# Reading a Helical Minibinder Against a Heavy-Metal-Associated Domain, One Mutant at a Time

The target is a heavy-metal-associated domain-containing protein from Candidatus Fermentithermobacillaceae bacterium.

Target sequence: MKAQTYMLQDLNCPNCAAKLQKAVAGLPGVSEARVSFGTGALNVQFDEAVLDEQKIKDTVRKFNLEILTVLPGRAK

Starting design, an 84-residue minibinder: SPPNSEEVEEEIIDKMREAVNKVLDKGEKDLKKMLEKAYEKMKKNRKKRVVLDIISELIKRFEKKNKKAARVLRFFYEYIAEQN

Backbone model:
Amino acid sequence: MKAQTYMLQDLNCPNCAAKLQKAVAGLPGVSEARVSFGTGALNVQFDEAVLDEQKIKDTVRKFNLEILTVLPGRAK
Amino acid sequence: SPPNSEEVEEEIIDKMREAVNKVLDKGEKDLKKMLEKAYEKMKKNRKKRVVLDIISELIKRFEKKNKKAARVLRFFYEYIAEQN
Repeated sequence: MKAQTYMLQDLNCPNCAAKLQKAVAGLPGVSEARVSFGTGALNVQFDEAVLDEQKIKDTVRKFNLEILTVLPGRAK
Repeated sequence: SPPNSEEVEEEIIDKMREAVNKVLDKGEKDLKKMLEKAYEKMKKNRKKRVVLDIISELIKRFEKKNKKAARVLRFFYEYIAEQN
């Protein structure tokens, strides 16, 4: 399992945040996905053997969002 | 007391600087100068509380002047605050 935190630019709509969260959570191999509207953070936990990280980035791009930076996510 | 003196990695401070720079306007030279001074203070004392206090002050300064930069700073504040 891998955890990544993506910083999203221009996430200005709570409905868009909810739709993005649902879309990422639906990707095969994702065990957890959370979008924090206030900060524009997308937190994802996923199985690297199942999901290529590029698929997460592609999904974000479909929402016309840009990723400003990527940081290690938190392991609980 | 080692847990209370956890340090923020320089890489995180550098990533914050890079992310904020992407959302600054060219004409915001005073804000950029303030930011560079703040990054130097963070690098001189990377204790988590010190870094968070500096970021909190930056957020207050940026909230009405550049909302995109304030949002980037809030992202890093929360990310750092939740590190163990």

All structures and all effects on binding described here were computed, and none was measured in a laboratory.

1. The first mutant combined Y79I, near the end of the binder's helix 4, with N84Q in the tail that follows it. It was predicted to bind far worse than the starting design, which therefore remained the current lead. Tyr79 had rested against Thr5, Leu71 and Pro72 of the target, and its side chain hydrogen-bonded to the backbone of Pro72. Asn84 had only grazed the target's Arg74. The mutant's model was too uncertain to show what replaced these contacts. A likely reason for the drop is that isoleucine has neither an aromatic ring nor a polar group to offer Pro72, though the N84Q change was never separated from it.

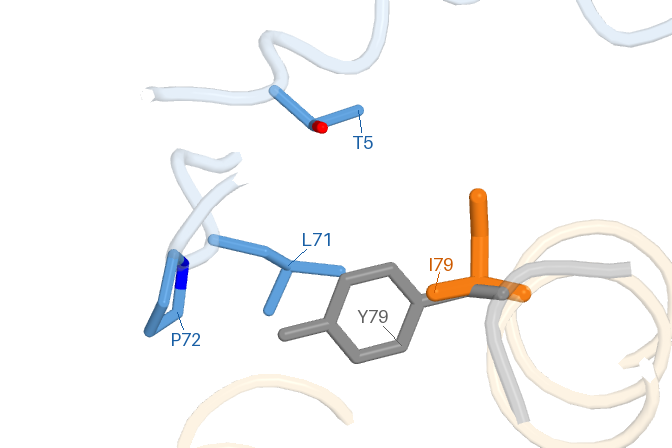
The Y79I mutation, with the old side chain in gray, the new one in orange and target residues Thr5, Leu71 and Pro72 in blue. Only one of the repeated predictions is pictured each time, with dashes for its possible hydrogen bonds; only those that persist from model to model count as bonds in the text.

2. Next came R71E and F75D, one turn apart on helix 4. The predicted effect was strongly negative, and the current lead was unchanged. Arg71 had made side-chain hydrogen bonds to the backbone of the target's Leu11 and Phe37, and another to Asn12. Phe75 had sat against Thr5, Met7, Ala41 and Leu71. Again the new pose was not reliable enough to interpret. The mutant reversed a charge at one position and put a charge in place of an aromatic ring at the other, which probably suited neither spot, but the pair cannot tell us which change hurt more.

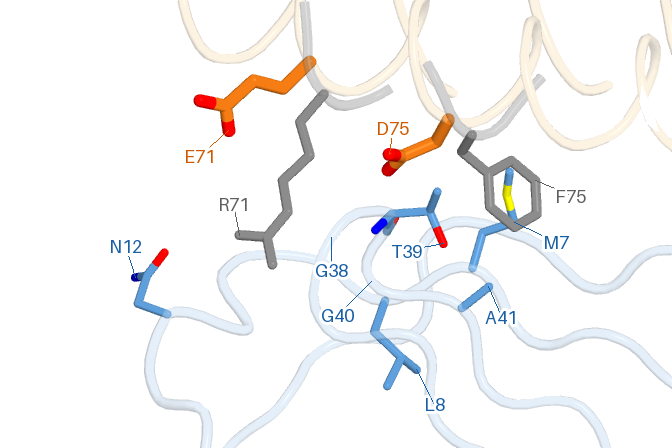
The R71E and F75D mutations, shown with target residues including Met7, Asn12, Gly38 and Thr39.

3. The third mutant returned to position 75 with a single mutation, F75A. It came out ahead in the prediction and became the current lead. The small alanine still touched Met7 and picked up Thr39, while the contacts with Thr5, Ala41 and Leu71 disappeared. Nearby, the binder's Tyr79 now reached Met7 and Val23 reached Leu68, although Val72 lost Met7 and the backbone of Glu82 lost its hydrogen bond to Arg74. One inference is that the bulky ring at position 75 was more than this spot needed, and that a small nonpolar residue let its neighbors settle better.

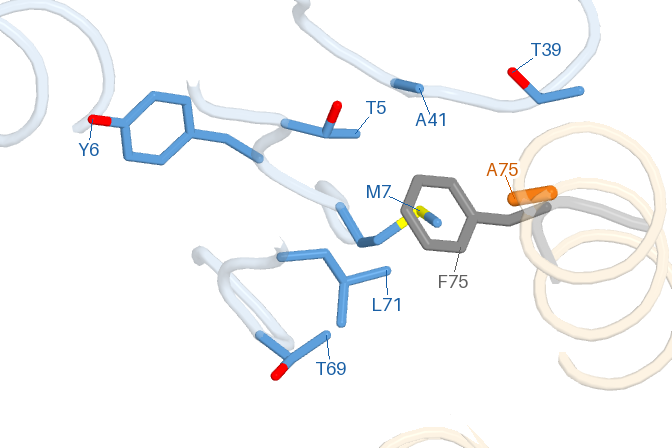
The F75A mutation, shown with target residues including Thr5, Met7, Thr39 and Leu71.

4. I12F on helix 1 and V72N on helix 4 were then tried together. This mutant ranked far lower in the prediction, so the F75A design stayed in the lead. The contacts alone would not have suggested it: Phe12 nestled against Leu71 and Pro72, where Ile12 had merely brushed Leu71, and Asn72 sat against Leu68, which Val72 had scarcely met. Arg71 also gained a contact with Leu11. A plausible cause is the polar amide of Asn72 facing a nonpolar leucine, but I12F may have contributed too.

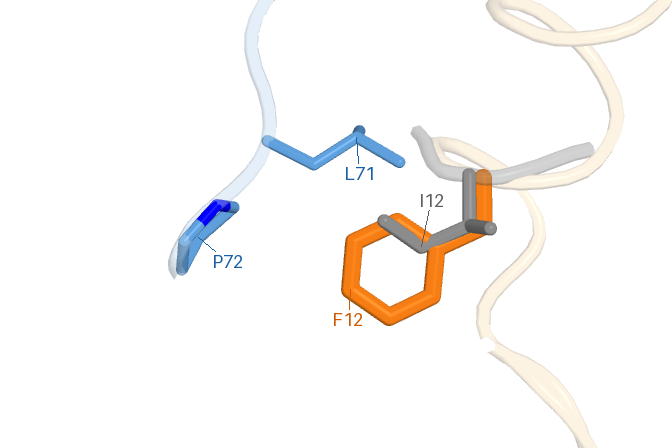
The I12F mutation, shown with target residues Leu71 and Pro72.

5. E11K, on helix 1, was paired with S56A, on helix 3. The computed affinity was essentially unchanged, and the current lead was kept. Neither original residue had a lasting contact with the target. Lys11 did no more than skim Pro72, and Ala56 remained clear of the target altogether. With so little contact before or after, a neutral result is unsurprising, even for a mutation that reverses a charge.

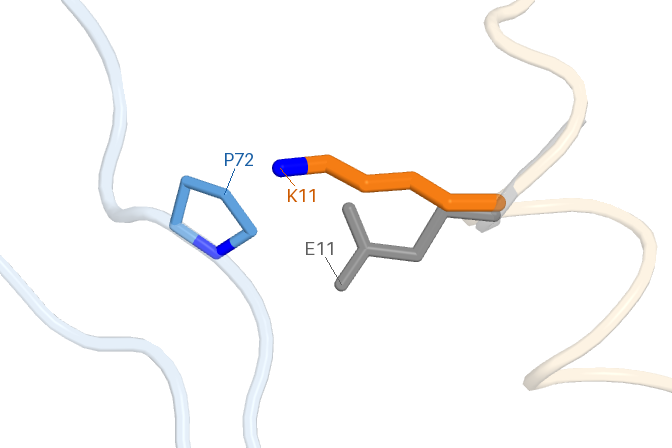
The E11K mutation, shown with target residue Pro72.

6. The sixth mutant carried I55L on helix 3 and V72L on helix 4. It was expected to enhance affinity and became the current lead, with F75A retained. Residue 55 made no steady contact with the target in either form. At position 72, valine had only skirted Leu68, whereas leucine settled against both Met7 and Leu68. Ala19 on helix 1 also came into contact with Leu68 and Thr69. The longer nonpolar side chain of Leu72 probably filled this greasy patch better, although the share owed to I55L is unknown.

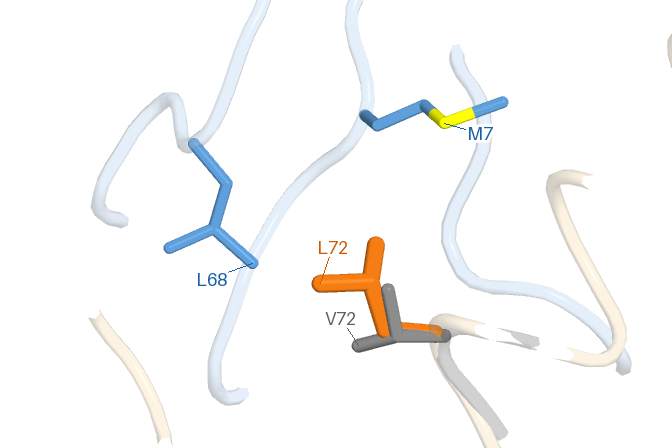
The V72L mutation, shown with target residues Met7 and Leu68.

7. Position 79 came up again in Y79Q, this time alongside N84K. The predicted effect was strongly negative, and the lead did not change. Gln79 kept the hydrogen bond to the backbone of Pro72, formed another to Thr5, and still leaned on Thr5 and Leu71. It gave up the packing against Met7 and Pro72. Residue 84 went from grazing Arg74 to grazing Lys76, and Ala19 lost Leu68. Since hydrogen bonding survived, the missing aromatic surface is the likelier culprit, with the caveat that N84K came along.

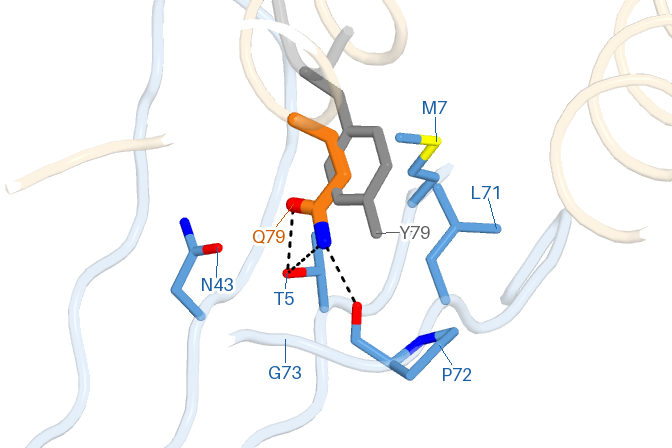
The Y79Q mutation, shown with target residues including Thr5, Met7, Leu71 and Pro72.

8. K15V on helix 1 was combined with L72I on helix 4. Predicted affinity fell sharply, and the current lead stood. Lys15 had hydrogen-bonded through its side chain to the backbone of Val70 while lying along Leu71. Val15 touched Thr69 and Leu71 but could not make that hydrogen bond. Ile72 held on to Leu68 and lost Met7. Elsewhere, Val23 let go of Leu68 and Arg71 lost its hydrogen bond to Asn12. Losing the polar end of Lys15 is a reasonable explanation, but the change at position 72 could matter as much.

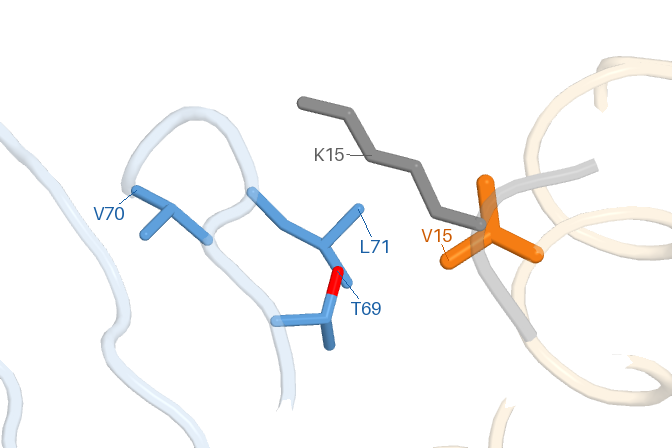
The K15V mutation, shown with target residues Thr69, Val70 and Leu71.

9. F76I, on helix 4, was tested alone. It made almost no difference in the prediction, and the current lead was retained. That is puzzling on the contacts: Phe76 had packed against Met7, Thr69 and Leu71, while Ile76 did little more than touch Met7. The listed contacts do not explain why so much could be lost at so little predicted cost.

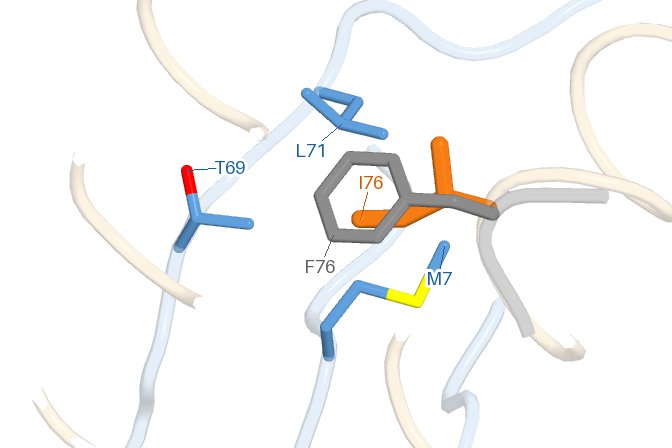
The F76I mutation, shown with target residues Met7, Thr69 and Leu71.

10. Here K15I on helix 1 was joined by E82F, near the end of helix 4. The mutant came out behind in the prediction, and the lead remained as it was. Ile15 packed against Thr69 and Leu71 but gave up the lysine's hydrogen bond to the backbone of Val70. Glu82 had lightly touched Arg74, and Phe82 found no stable partner on the target. Ala19 also lost Leu68. The missing hydrogen bond at position 15 may account for the decline, but E82F could equally have played a part.

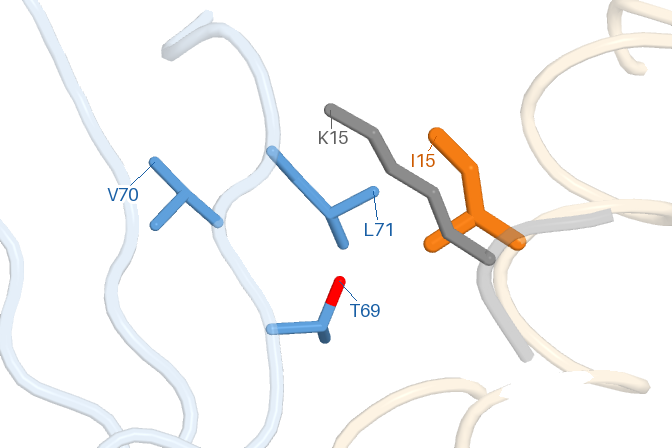
The K15I mutation, shown with target residues Thr69, Val70 and Leu71.

11. A19R on helix 1 was introduced together with F76A on helix 4. This pair was expected to reduce affinity severely, and it was set aside. Ala19 had fitted against Leu68 and Thr69, and Phe76 against Met7, Thr69 and Leu71. The mutant's placement on the target was too doubtful to read new contacts from. A long, charged arginine where a small alanine had met the target is a likely source of trouble, though F76A cannot be excluded.

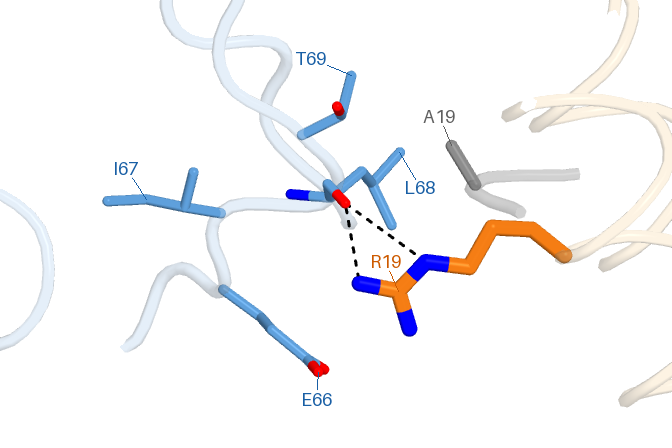
The A19R mutation, shown with target residues including Leu68 and Thr69.

12. Two neighboring surfaces of helix 4 changed at once in L72F and F76H. The computed result was far worse, and the current lead held. Phe72 actually widened its reach, touching Leu8 and Gln9 as well as Met7 and Leu68. His76 kept Met7 but lost Thr69 and Leu71. More contacts at position 72 plainly did not guarantee a better prediction. The more polar histidine may have suited its nonpolar surroundings poorly, or the larger ring at 72 may have been too big; the pair does not say.

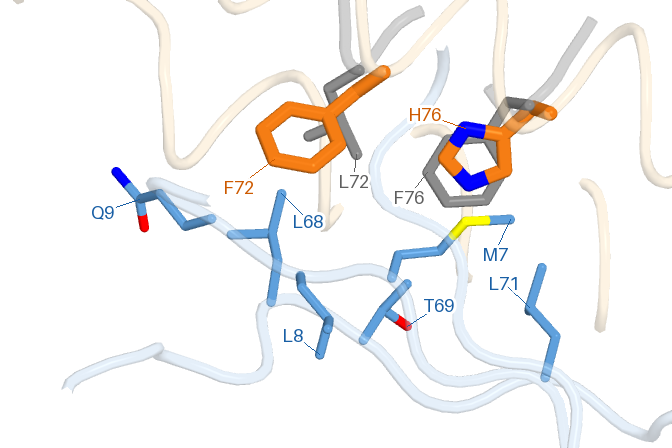
The L72F and F76H mutations, shown with target residues including Met7, Gln9, Leu68 and Leu71.

13. R71M was paired with E82F, both on helix 4. The mutant ranked lower in the prediction, and the lead was not replaced. Arg71 had been hydrogen-bonded to the backbone of Leu11 and Phe37 and to Asn12. Met71 had only fleeting contact with Gly38 and Thr39, and Phe82 again had no steady contact. Methionine's uncharged, largely nonpolar side chain could not stand in for arginine's hydrogen bonds, which probably explains at least part of the loss.

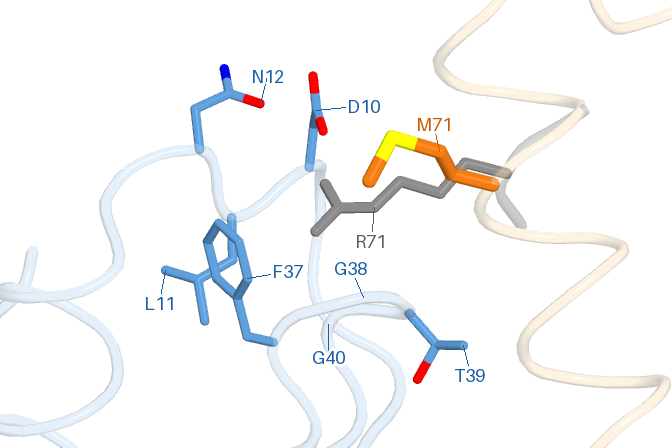
The R71M mutation, shown with target residues including Leu11, Asn12, Phe37 and Gly38.

14. A81E and E82A, adjacent on helix 4, in effect moved a glutamate back by one position. The predicted effect was positive, and this mutant became the current lead, keeping F75A, I55L and V72L. Little at the interface accounts for it. Glu81 made no steady contact, Ala82 grazed Arg74 much as Glu82 had, and Ala19 even lost Leu68. The contacts leave the gain unexplained, and the two mutations were not tested apart.

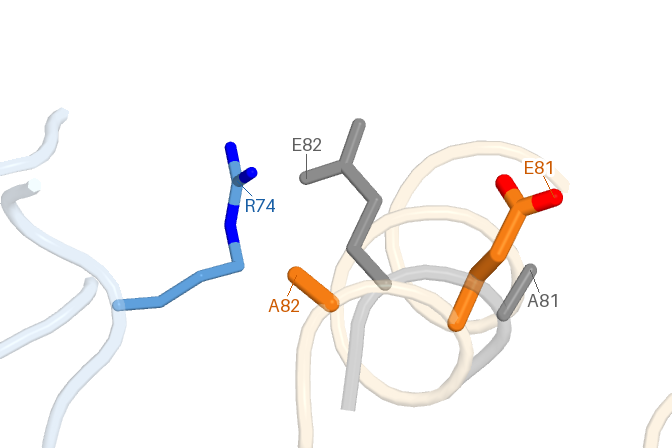
The A81E and E82A mutations, shown with target residue Arg74.

15. K65R on helix 3 was tried with F76M on helix 4. Predicted binding was about level with the current lead, which was kept. Residue 65 stayed away from the target in both forms. Met76 held Met7 but dropped Thr69 and Leu71, while Ala19 regained Leu68. Methionine is, like phenylalanine, a sizable nonpolar side chain, which may be why the swap was tolerated.

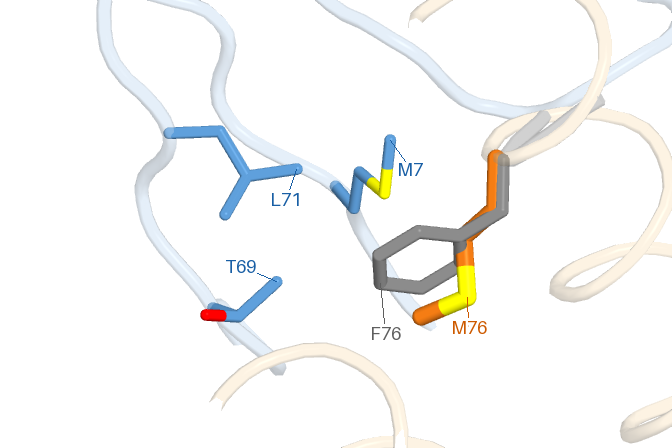
The F76M mutation, shown with target residues Met7, Thr69 and Leu71.

16. V23F on helix 1 was combined with K68Q at the helix 4 side of the interface. It was predicted to bind far more weakly, and the lead was unchanged. Phe23 kept Leu68 and added Gln9, yet Lys22 next door no longer packed against Leu68. Lys68 had brushed Gln9 and Asp10, and Gln68 brushed Asn12 instead. The larger ring may have crowded its neighborhood, but K68Q also removed a positive charge near Asp10, so the cause stays open.

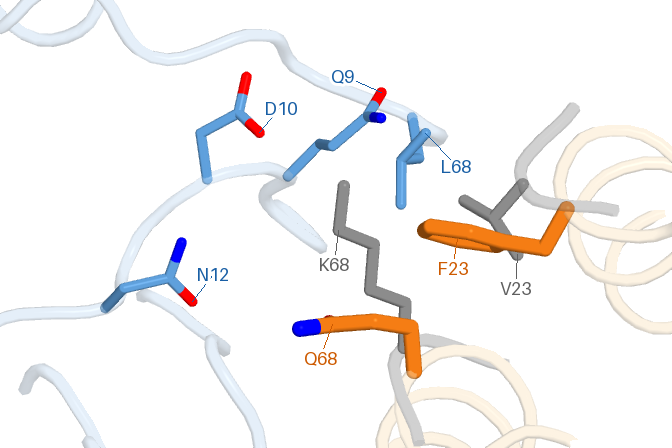
The V23F and K68Q mutations, shown with target residues Gln9, Asp10, Asn12 and Leu68.

The best design overall was the mutant from trial 14, carrying I55L, V72L, F75A, A81E and E82A. It was predicted to bind far better than the starting design, with a confidently modelled interface.

Final design: SPPNSEEVEEEIIDKMREAVNKVLDKGEKDLKKMLEKAYEKMKKNRKKRVVLDILSELIKRFEKKNKKAARLLRAFYEYIEAQN

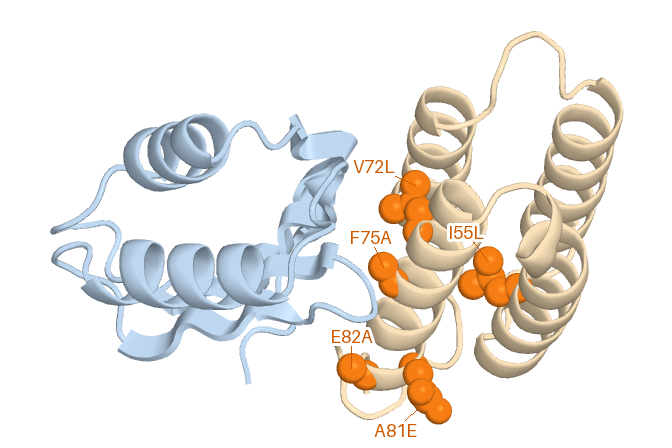
The whole final complex, with the target in pale blue, the binder in pale orange and the side chains that differ from the start as orange spheres.

What does this target want from a binder? The predictions favor a mostly nonpolar face on helices 1 and 4, fastened at its edges by a few hydrogen bonds.

At position 79, they favor tyrosine, which packs around Thr5, Met7, Leu71 and Pro72 and hydrogen-bonds to the backbone of Pro72. Isoleucine and glutamine both fared far worse, each with a change at 84 alongside. At position 71, arginine is preferred for its hydrogen bonds to the backbone of the loops around Leu11 and Phe37; glutamate and methionine both lost out, again in company. Lys15 looks worth keeping for its hydrogen bond to the backbone of Val70, since valine and isoleucine packed there without it and their mutants ranked lower.

Position 72 seems to call for a mid-sized nonpolar side chain. Leucine, against Met7 and Leu68, appeared in an improved pair, while asparagine, isoleucine and phenylalanine appeared in losing ones. Position 75 gives the cleanest lesson, because F75A was tested alone: small and nonpolar beat large and aromatic, and aspartate belonged to a failed pair. Position 76 is more forgiving, accepting isoleucine or methionine with little change, whereas alanine and histidine were seen only in mutants that fell far behind.

On helix 1, the small residues Ala19 and Val23 are best left small, as far as paired mutations can show. At position 82, alanine was part of a gain and phenylalanine part of two losses, so a large ring there has nothing to recommend it.

The things to avoid, then, are charge or added polarity against the Met7, Leu68 and Leu71 surface, the loss of hydrogen bonds from 15 and 71, and extra bulk added merely to collect contacts. Several mutants touched more of the target and were still predicted to bind worse.